# Nanobody design against an IPExxxVDY family protein from Flavobacteriia

Target sequence: MCHFKIINRTSNGFLLFCPKRNLYNVSFNNLTFNFDPSEMFSFISFLDKIDTNYWEKEYENSIYEKKIPIPTLQSNFIILLNRNELNELRILLDFKTLKQLLKSGEINYKIIYN

Starting nanobody, numbered sequentially along the chain: QVQLQESGGGLVQAGGSLRLSCAASGRTFGIKIVGWFRQAPGTEREFVAAIWWLTGVTYYADSVKGRFTISIDKAKNTVYLQMNSLKPEDTAVYYCAAVAYDPDKGNETYWGQGTQVTVSS

Here is the predicted structure of the unmutated complex.
Amino acid sequence: MCHFKIINRTSNGFLLFCPKRNLYNVSFNNLTFNFDPSEMFSFISFLDKIDTNYWEKEYENSIYEKKIPIPTLQSNFIILLNRNELNELRILLDFKTLKQLLKSGEINYKIIYN
Amino acid sequence: QVQLQESGGGLVQAGGSLRLSCAASGRTFGIKIVGWFRQAPGTEREFVAAIWWLTGVTYYADSVKGRFTISIDKAKNTVYLQMNSLKPEDTAVYYCAAVAYDPDKGNETYWGQGTQVTVSS
């Protein structure tokens, strides 16, 4: 049985981790992803490389309100996000940056001073 | 390189309010998250509040929820900590910290010098 721990939250999402299965669950609006660590890393890397300005320009005159395509493993299925949603998803998945901030505060007390 | 400068500390009576500022300078485009920490003499530094630079998503320590508010003015590259209903237990040196992307080193943590807050009864 997978006992998920919450490792990050945003306004429209949460990120869970199950240590026993080494499994991430990402909930974001109406989407849920289950990733092993390799899939999670690949997804984070893909999102980091998206050129939002390029896609907004490419589709500025299209009927689509949300202009940023996120491909899936299904050839007939693409997720569309807007800039704000992509930015929120990026920070939801960036739990290591949040952890770095929190641990630095505790560790720096002992290093001190300079 | 990111430089952080705290200001706004001082002496205030219990029940009072104070607003701290953390002004960021240098390579501020890389800033991801900014937080406030505090340390009273003889104690470990503790987390107070944090805000994601891009989205404004916030986190608070339980001890300050409902009393403190973290916010950001992106135009001034400044993060604020509004402290209301202050208690003597809030007396500490308050530090701001940021995690920012450095193209050479990845995510690096930067600290300010601290500002003293003293709450008298």
């Amino acid at each position: 049985m997978c006992h998920f721990k919450i490792i990050n939250r945003t306004s429209n999402g949460f990120l869970l981790f199950c240590p026993k299965r080494n499994l991430y669950n990402v909930s974001f609006n109406n989407l849920t992803f289950n990733f092993d660590p390799s899939e999670m890393f690949s997804f984070i890397s893909f999102l980091d490389k998206i050129d939002t300005n390029y896609w907004e320009k490419e589709y500025e005159n299209s009927i689509y309100e949300k202009k940023i395509p996120i491909p899936t493993l299904q050839s007939n299925f693409i997720i569309l996000l807007n800039r704000n949603e992509l930015n929120e998803l990026r920070i939801l998945l960036d739990f290591k940056t949040l952890k770095q901030l929190l641990k630095s505060g505790e560790i720096n007390y002992k290093i001190i001073y300079n | 390189q990111v430089q952080l400068q705290e200001s706004g500390g001082g002496l205030v009576q219990a029940g009072g309010s104070l607003r701290l500022s953390c002004a960021a300078s240098g390579r501020t485009f890389g800033i991801k998250i900014v937080g406030w920490f505090r340390q009273a003499p003889g104690t470990e530094r503790e987390f107070v509040a944090a805000i994601w630079w891009l989205t404004g998503v916030t986190y608070y320590a339980d001890s300050v929820k409902g009393r403190f508010t973290i916010s950001i003015d992106k135009a001034k590259n400044t993060v604020y900590l509004q402290m209301n209903s202050l208690k003597p237990e809030d007396t500490a040196v308050y530090y701001c910290a940021a995690v920012a992307y450095d193209p050479d080193k990845g995510n690096e943590t930067y600290w300010g010098q601290g500002t003293q807050v003293t709450v008298s009864s």

All structures and changes in binding described here were predicted by computation, not measured.

## Round 1: K32N

In CDR1 of the binder, K32 formed a salt bridge with target D94 and both packed against and hydrogen-bonded to target T97. Changing it to asparagine was predicted to impair binding severely. No reliable bound arrangement emerged, probably because the shorter, neutral amide could not replace the charge pair.

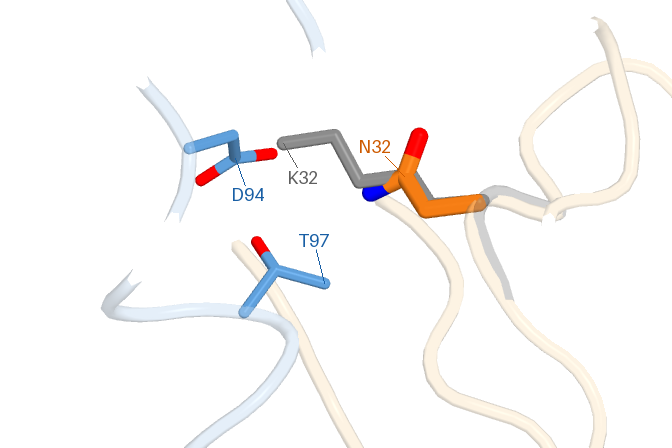
K32N overlaid on the earlier pose near target D94 and T97, with the old side chain gray, the new one orange and target residues blue. The close-ups each come from a single predicted structure, whose polar contacts are dashed; some don't hold up in repeat predictions, and the text doesn't count them.

## Round 2: W52R and L54F

Both changes fell in CDR2, where W52 rested against target I91, D94 and T97, and L54 against target N87. The predicted effect was strongly negative, and the nanobody could not be placed with confidence. Arginine may have been a poor substitute for the broad tryptophan ring, although the bulkier phenylalanine could also have contributed.

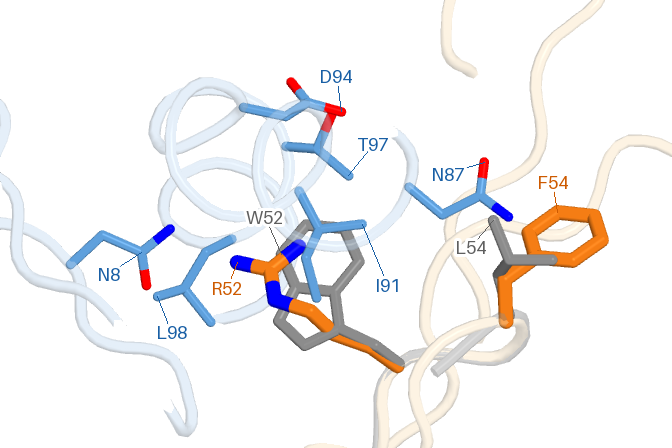
W52R and L54F on the earlier pose, near target N87, I91, D94 and T97.

## Round 3: T55K

T55 in CDR2, which touched target N87 and I91, became lysine. Predicted affinity increased, and this variant became the running best. K55 kept both contacts and also reached target E88. Its longer chain plausibly covered more of the helix, and its charge may have suited the glutamate, although no salt bridge was modelled.

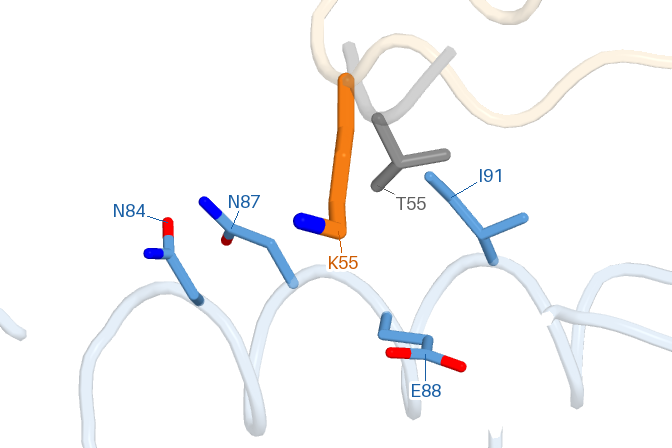
T55K beside target N87, E88 and I91.

## Round 4: W52R and K55S

Arginine replaced the binder tryptophan lying on target I91, D94 and T97, while serine replaced the new lysine touching target N87, E88 and I91. The variant was expected to be a much weaker binder than the running best. Its contacts were uncertain, but both changes may have stripped packing from around target I91.

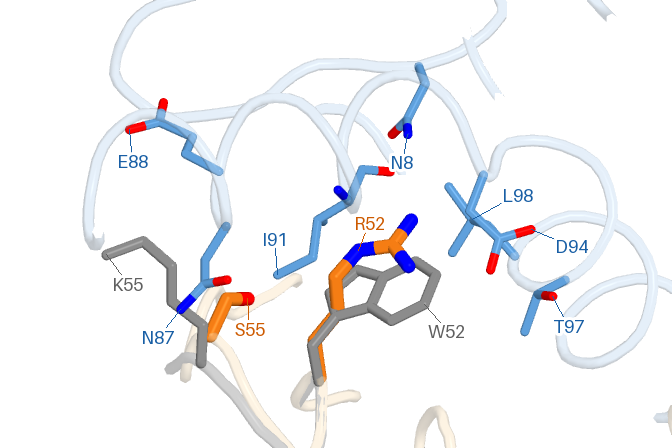
W52R and K55S on the earlier pose, near target E88, I91 and D94.

## Round 5: W52R and V57S

W52R was next paired with a change to V57, a CDR2 residue that lay against target T10 and I91. Predicted affinity decreased sharply, with no dependable model of the complex. All three variants containing W52R had now fared alike, which cast suspicion on the loss of the ring, although that change was never made alone.

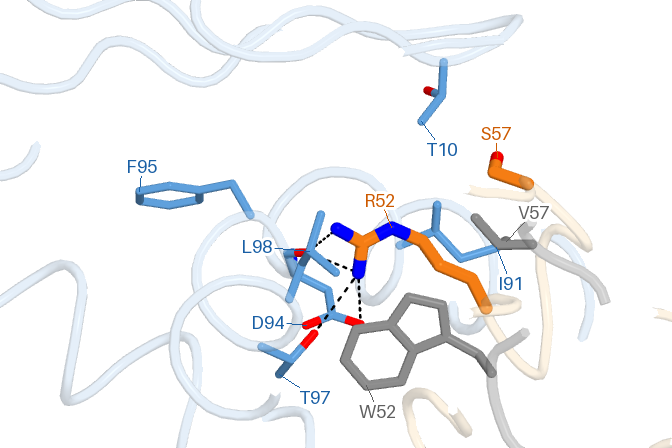
W52R and V57S near target T10, I91, D94 and T97.

## Round 6: W52I and N107Y

Binder W52 became isoleucine, and N107 in CDR3 became tyrosine. N107 had hydrogen-bonded to target T97 and, through its backbone, to target Q100. The pair was predicted to be highly damaging and left the binding geometry unresolved. A smaller hydrophobic residue may not have replaced tryptophan adequately, or tyrosine may have fitted poorly in the asparagine's polar site.

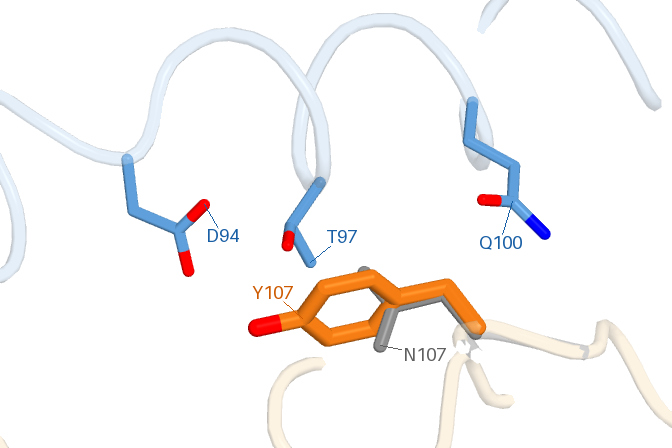
N107Y on the earlier pose, near target T97 and Q100.

## Round 7: I33V and Y59N

I33 in CDR1 contacted target L101. Y59 in CDR2 leaned on target L98 and hydrogen-bonded to target N8 and the backbone of target R9. Shortening both was predicted to impair binding greatly, and no convincing complex resulted. Asparagine probably lacked the reach for the tyrosine's bonds, while valine offered less nonpolar surface.

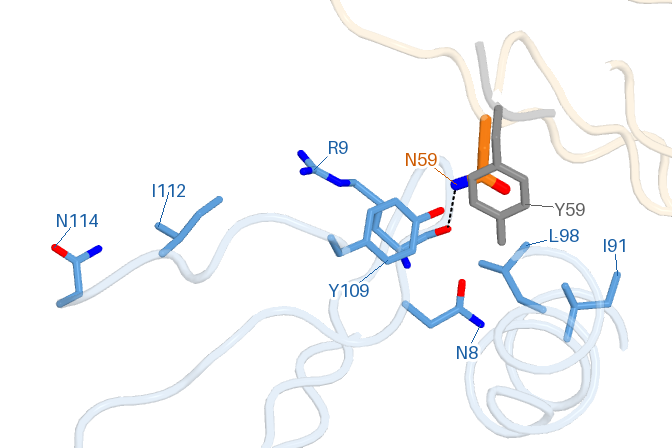
Y59N near target N8, R9 and L98.

## Round 8: G35K

G35 in CDR1, which only grazed target L101, became lysine. The predicted effect was large and negative. The new contacts could not be established, but a long, charged side chain probably found too little room beside the nonpolar leucine. A residue with little contact can still matter by being small.

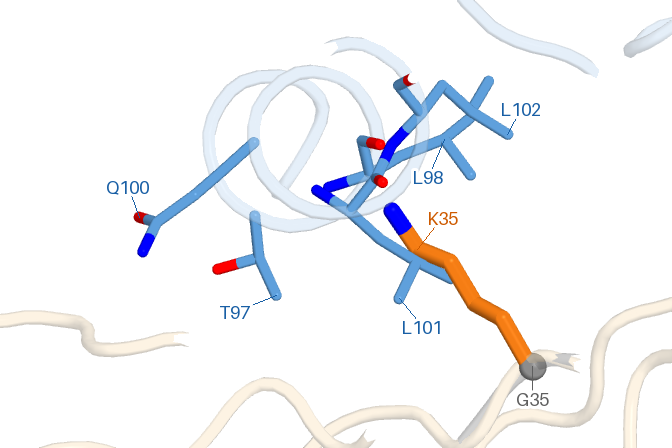
G35K on the earlier pose, near target L98, L101 and L102.

## Round 9: K55T and V57S

Binder K55, in contact with target N87, E88 and I91, returned to threonine, and binder V57, against target T10 and I91, became serine. Together the changes were predicted to improve binding, and the variant became the running best.

T55 touched target N87 and I91 but not E88, and S57 merely brushed I91, so these contacts did not explain the gain. A small polar residue may have suited the edge of the interface or let CDR2 settle more favorably. The result also suggested that V57S was not the main problem in round 5.

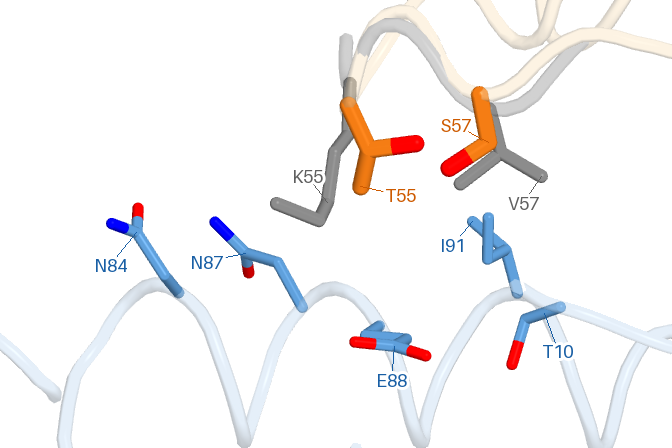
K55T and V57S near target T10, N87, E88 and I91.

## Round 10: Y59N and N107G

In the running best, Y59 hydrogen-bonded to target N8 and R9 and lay against target L98 and Y113, while binder N107 bonded to target T97 and Q100. With asparagine and glycine in their places, predicted affinity decreased steeply. No trustworthy arrangement was found, perhaps because side-chain hydrogen bonds were lost from two loops at once.

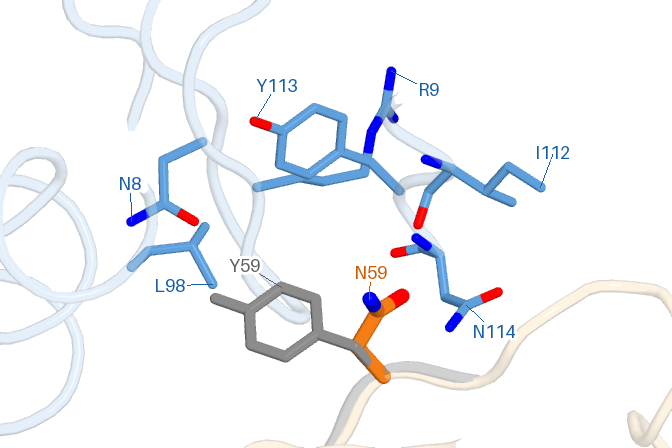
Y59N on the earlier pose, near target N8, R9, L98 and Y113.

## Round 11: N107L and E108P

In CDR3, leucine replaced N107, the partner of target T97 and Q100, and proline replaced E108, which scarcely reached Q100. A far weaker binder was expected, and its position on the target was uncertain. Leucine's side chain cannot form hydrogen bonds and proline restricts the backbone, so either could have unsettled the loop.

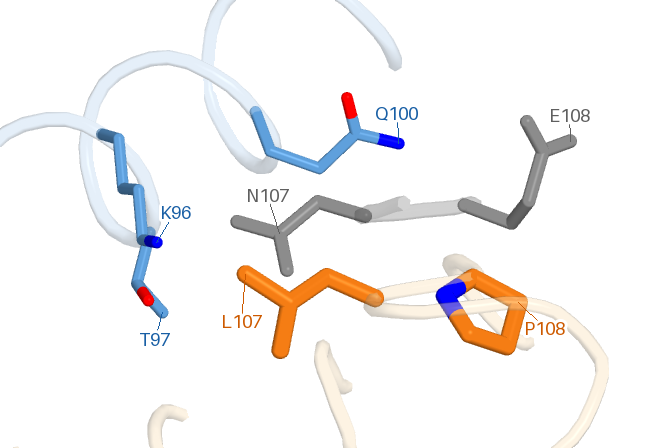
N107L and E108P near target K96, T97 and Q100.

## Round 12: L54G and V99L

L54 in CDR2 covered target N87 and I91, and V99 in CDR3 sat among target T97, Q100 and L101. Changing them to glycine and leucine was predicted to be very damaging, with no well-defined interface. Glycine may have left a gap, while leucine may have crowded the target helix.

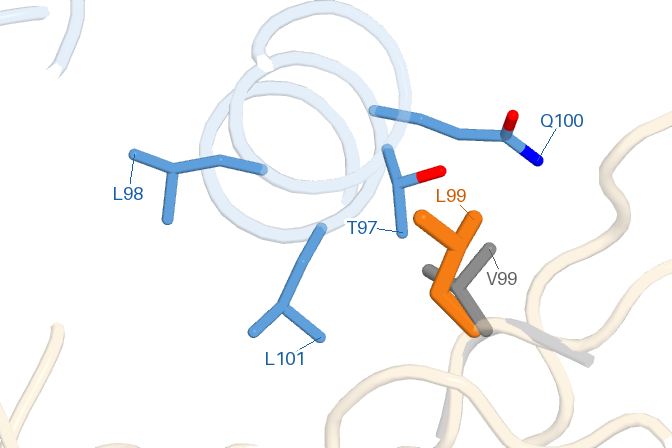
V99L on the earlier pose, near target T97, Q100 and L101.

## Round 13: L54Y

Binder L54, lying on target N87 and I91, was changed alone to tyrosine. This was predicted to impair binding heavily, and the ring's contacts could not be assigned. The site probably suited a compact aliphatic group better than an aromatic one, so L54F may also have contributed in round 2.

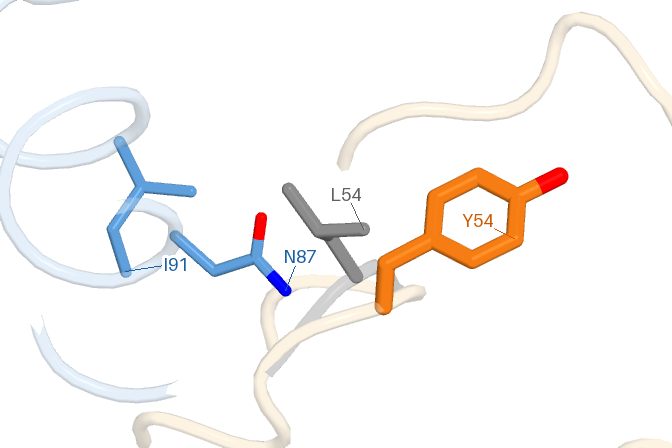
L54Y on the earlier pose, beside target N87 and I91.

## Round 14: I33S

Serine replaced binder I33, which now touched both T97 and L101 of the target. Predicted affinity decreased greatly, and no bound position was clear. A small hydroxyl side chain presumably could not supply the hydrophobic cover that isoleucine gave L101.

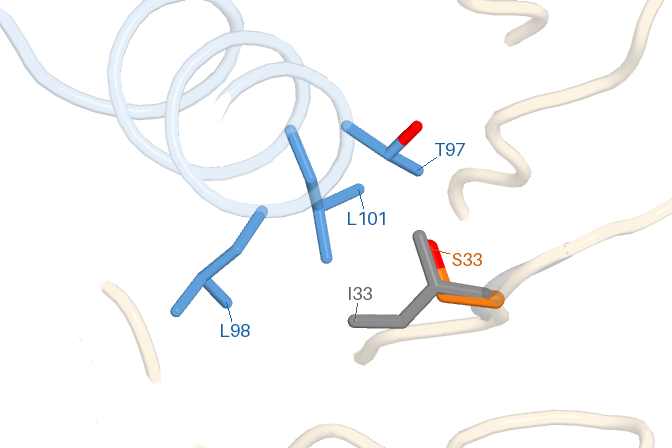
I33S on the earlier pose, near target T97 and L101.

## Round 15: V99H

Binder V99, nestled against target T97, Q100 and L101, became histidine. The predicted effect was strongly negative, leaving no reliable contacts to inspect. Both histidine and the leucine of round 12 are larger than valine, so limited space was a plausible common cause.

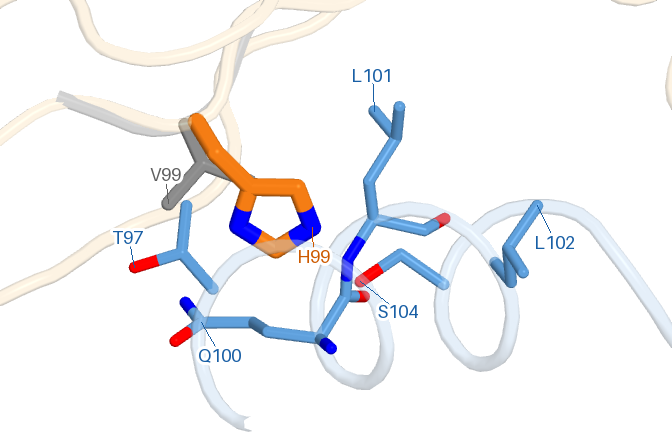
V99H on the earlier pose, near target T97, Q100 and L101.

## Round 16: K32R and N107L

Binder K32 paired with target D94 and hydrogen-bonded to target T97, while binder N107 bonded to target T97 and Q100. With arginine and leucine at these positions, the variant was expected to be a much weaker binder.

R32 formed salt bridges with target D48 and D94 and still touched T97. L107 lay against target K96 and T97 and kept the backbone bond to Q100. Neither hydrogen-bonded to T97, however. Elsewhere, binder L54 traded target N87 for R90, binder T109 gained packing against target S104, and binder Y59 lost its bonds to target N8 and R9. The lost hydrogen bonds apparently outweighed the extra salt bridge.

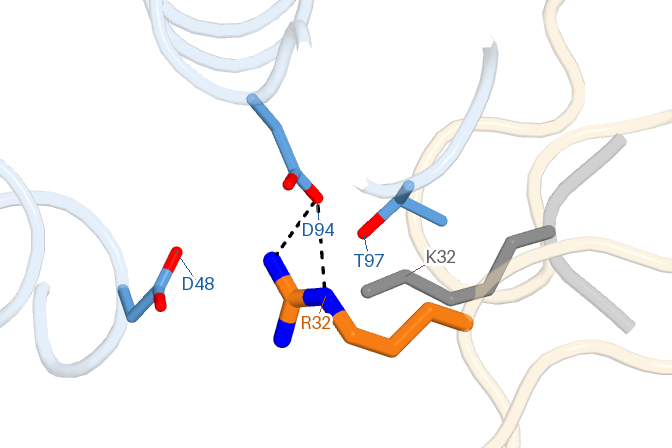
K32R near target D48, D94 and T97.

## Round 17: T109P

T109 in CDR3 hydrogen-bonded to target Q100 and S104. Proline there was predicted to be severely damaging, and the complex could not be modelled with confidence. The likely causes were the loss of the threonine's hydrogen-bond donors and a new constraint on the backbone.

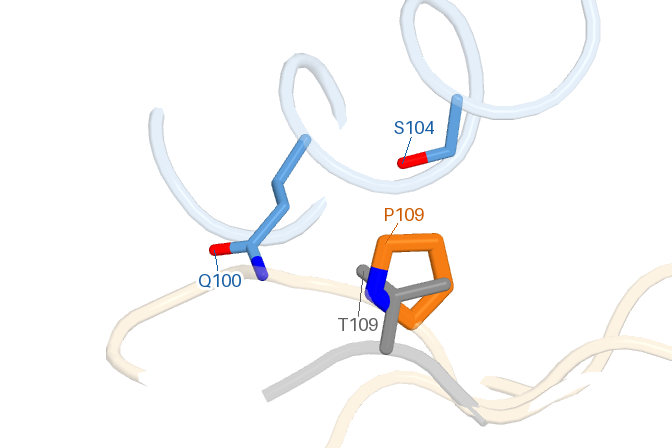
T109P on the earlier pose, beside target Q100 and S104.

## Round 18: Y59F and V99L

Phenylalanine replaced binder Y59, which bonded to target N8 and R9 and touched L98 and Y113. Leucine replaced binder V99 beside target T97, Q100 and L101. Predicted affinity decreased sharply, and the interface was unresolved. The missing hydroxyl, crowding by leucine, or both may have been responsible.

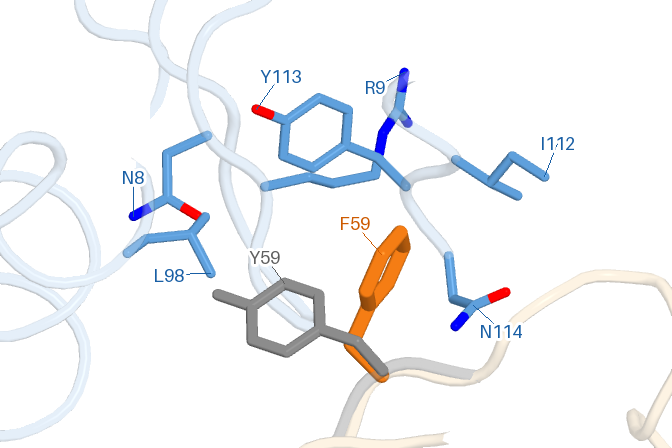
Y59F on the earlier pose, near target N8, R9, L98 and Y113.

## What the target wants from a binder

The best design overall came from round 9: QVQLQESGGGLVQAGGSLRLSCAASGRTFGIKIVGWFRQAPGTEREFVAAIWWLTGSTYYADSVKGRFTISIDKAKNTVYLQMNSLKPEDTAVYYCAAVAYDPDKGNETYWGQGTQVTVSS

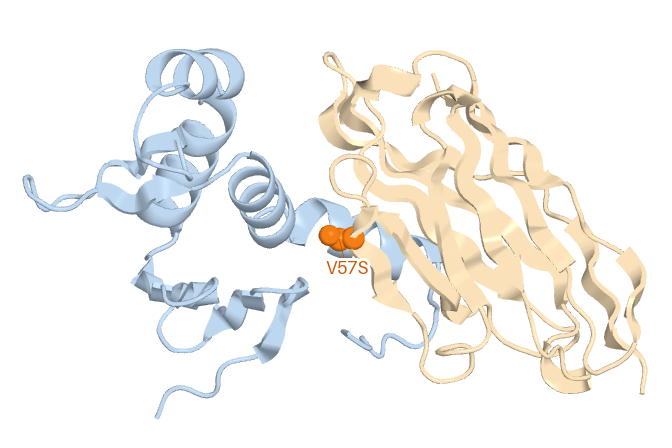
The final complex, with the target pale blue, the binder pale orange and the side chain that differs from the start as orange spheres.

Because position 55 returned to threonine, V57S was the only net change, and it was predicted to improve binding greatly over the start. The modelled interface was moderately confident.

The predictions favored close nonpolar packing on the target's helical residues, especially I91, T97, L98 and L101. On the binder, this meant a broad ring at W52, aliphatic side chains at I33 and L54, and a compact V99. Framework residues F37, F47 and W111 extended the packing across target L101, L102, S104 and G105 but were never varied.

Around that core, they favored keeping the binder's polar contacts: K32 with target D94 and T97, Y59 with target N8 and R9, N107 with target T97 and Q100, and T109 with target Q100 and S104. The evidence for W52, Y59 and N107 came only from paired changes.

Binder positions 55 and 57 offered room for adjustment. Serine was preferred to valine at 57 alongside T55, and lysine to threonine at 55 alongside V57, but K55 and S57 were never combined with W52 intact. The predictions argued against adding bulk at binder positions 35, 54 and 99, placing serine at 33 or proline at 109, and giving up established hydrogen bonds for extra packing or charge pairs.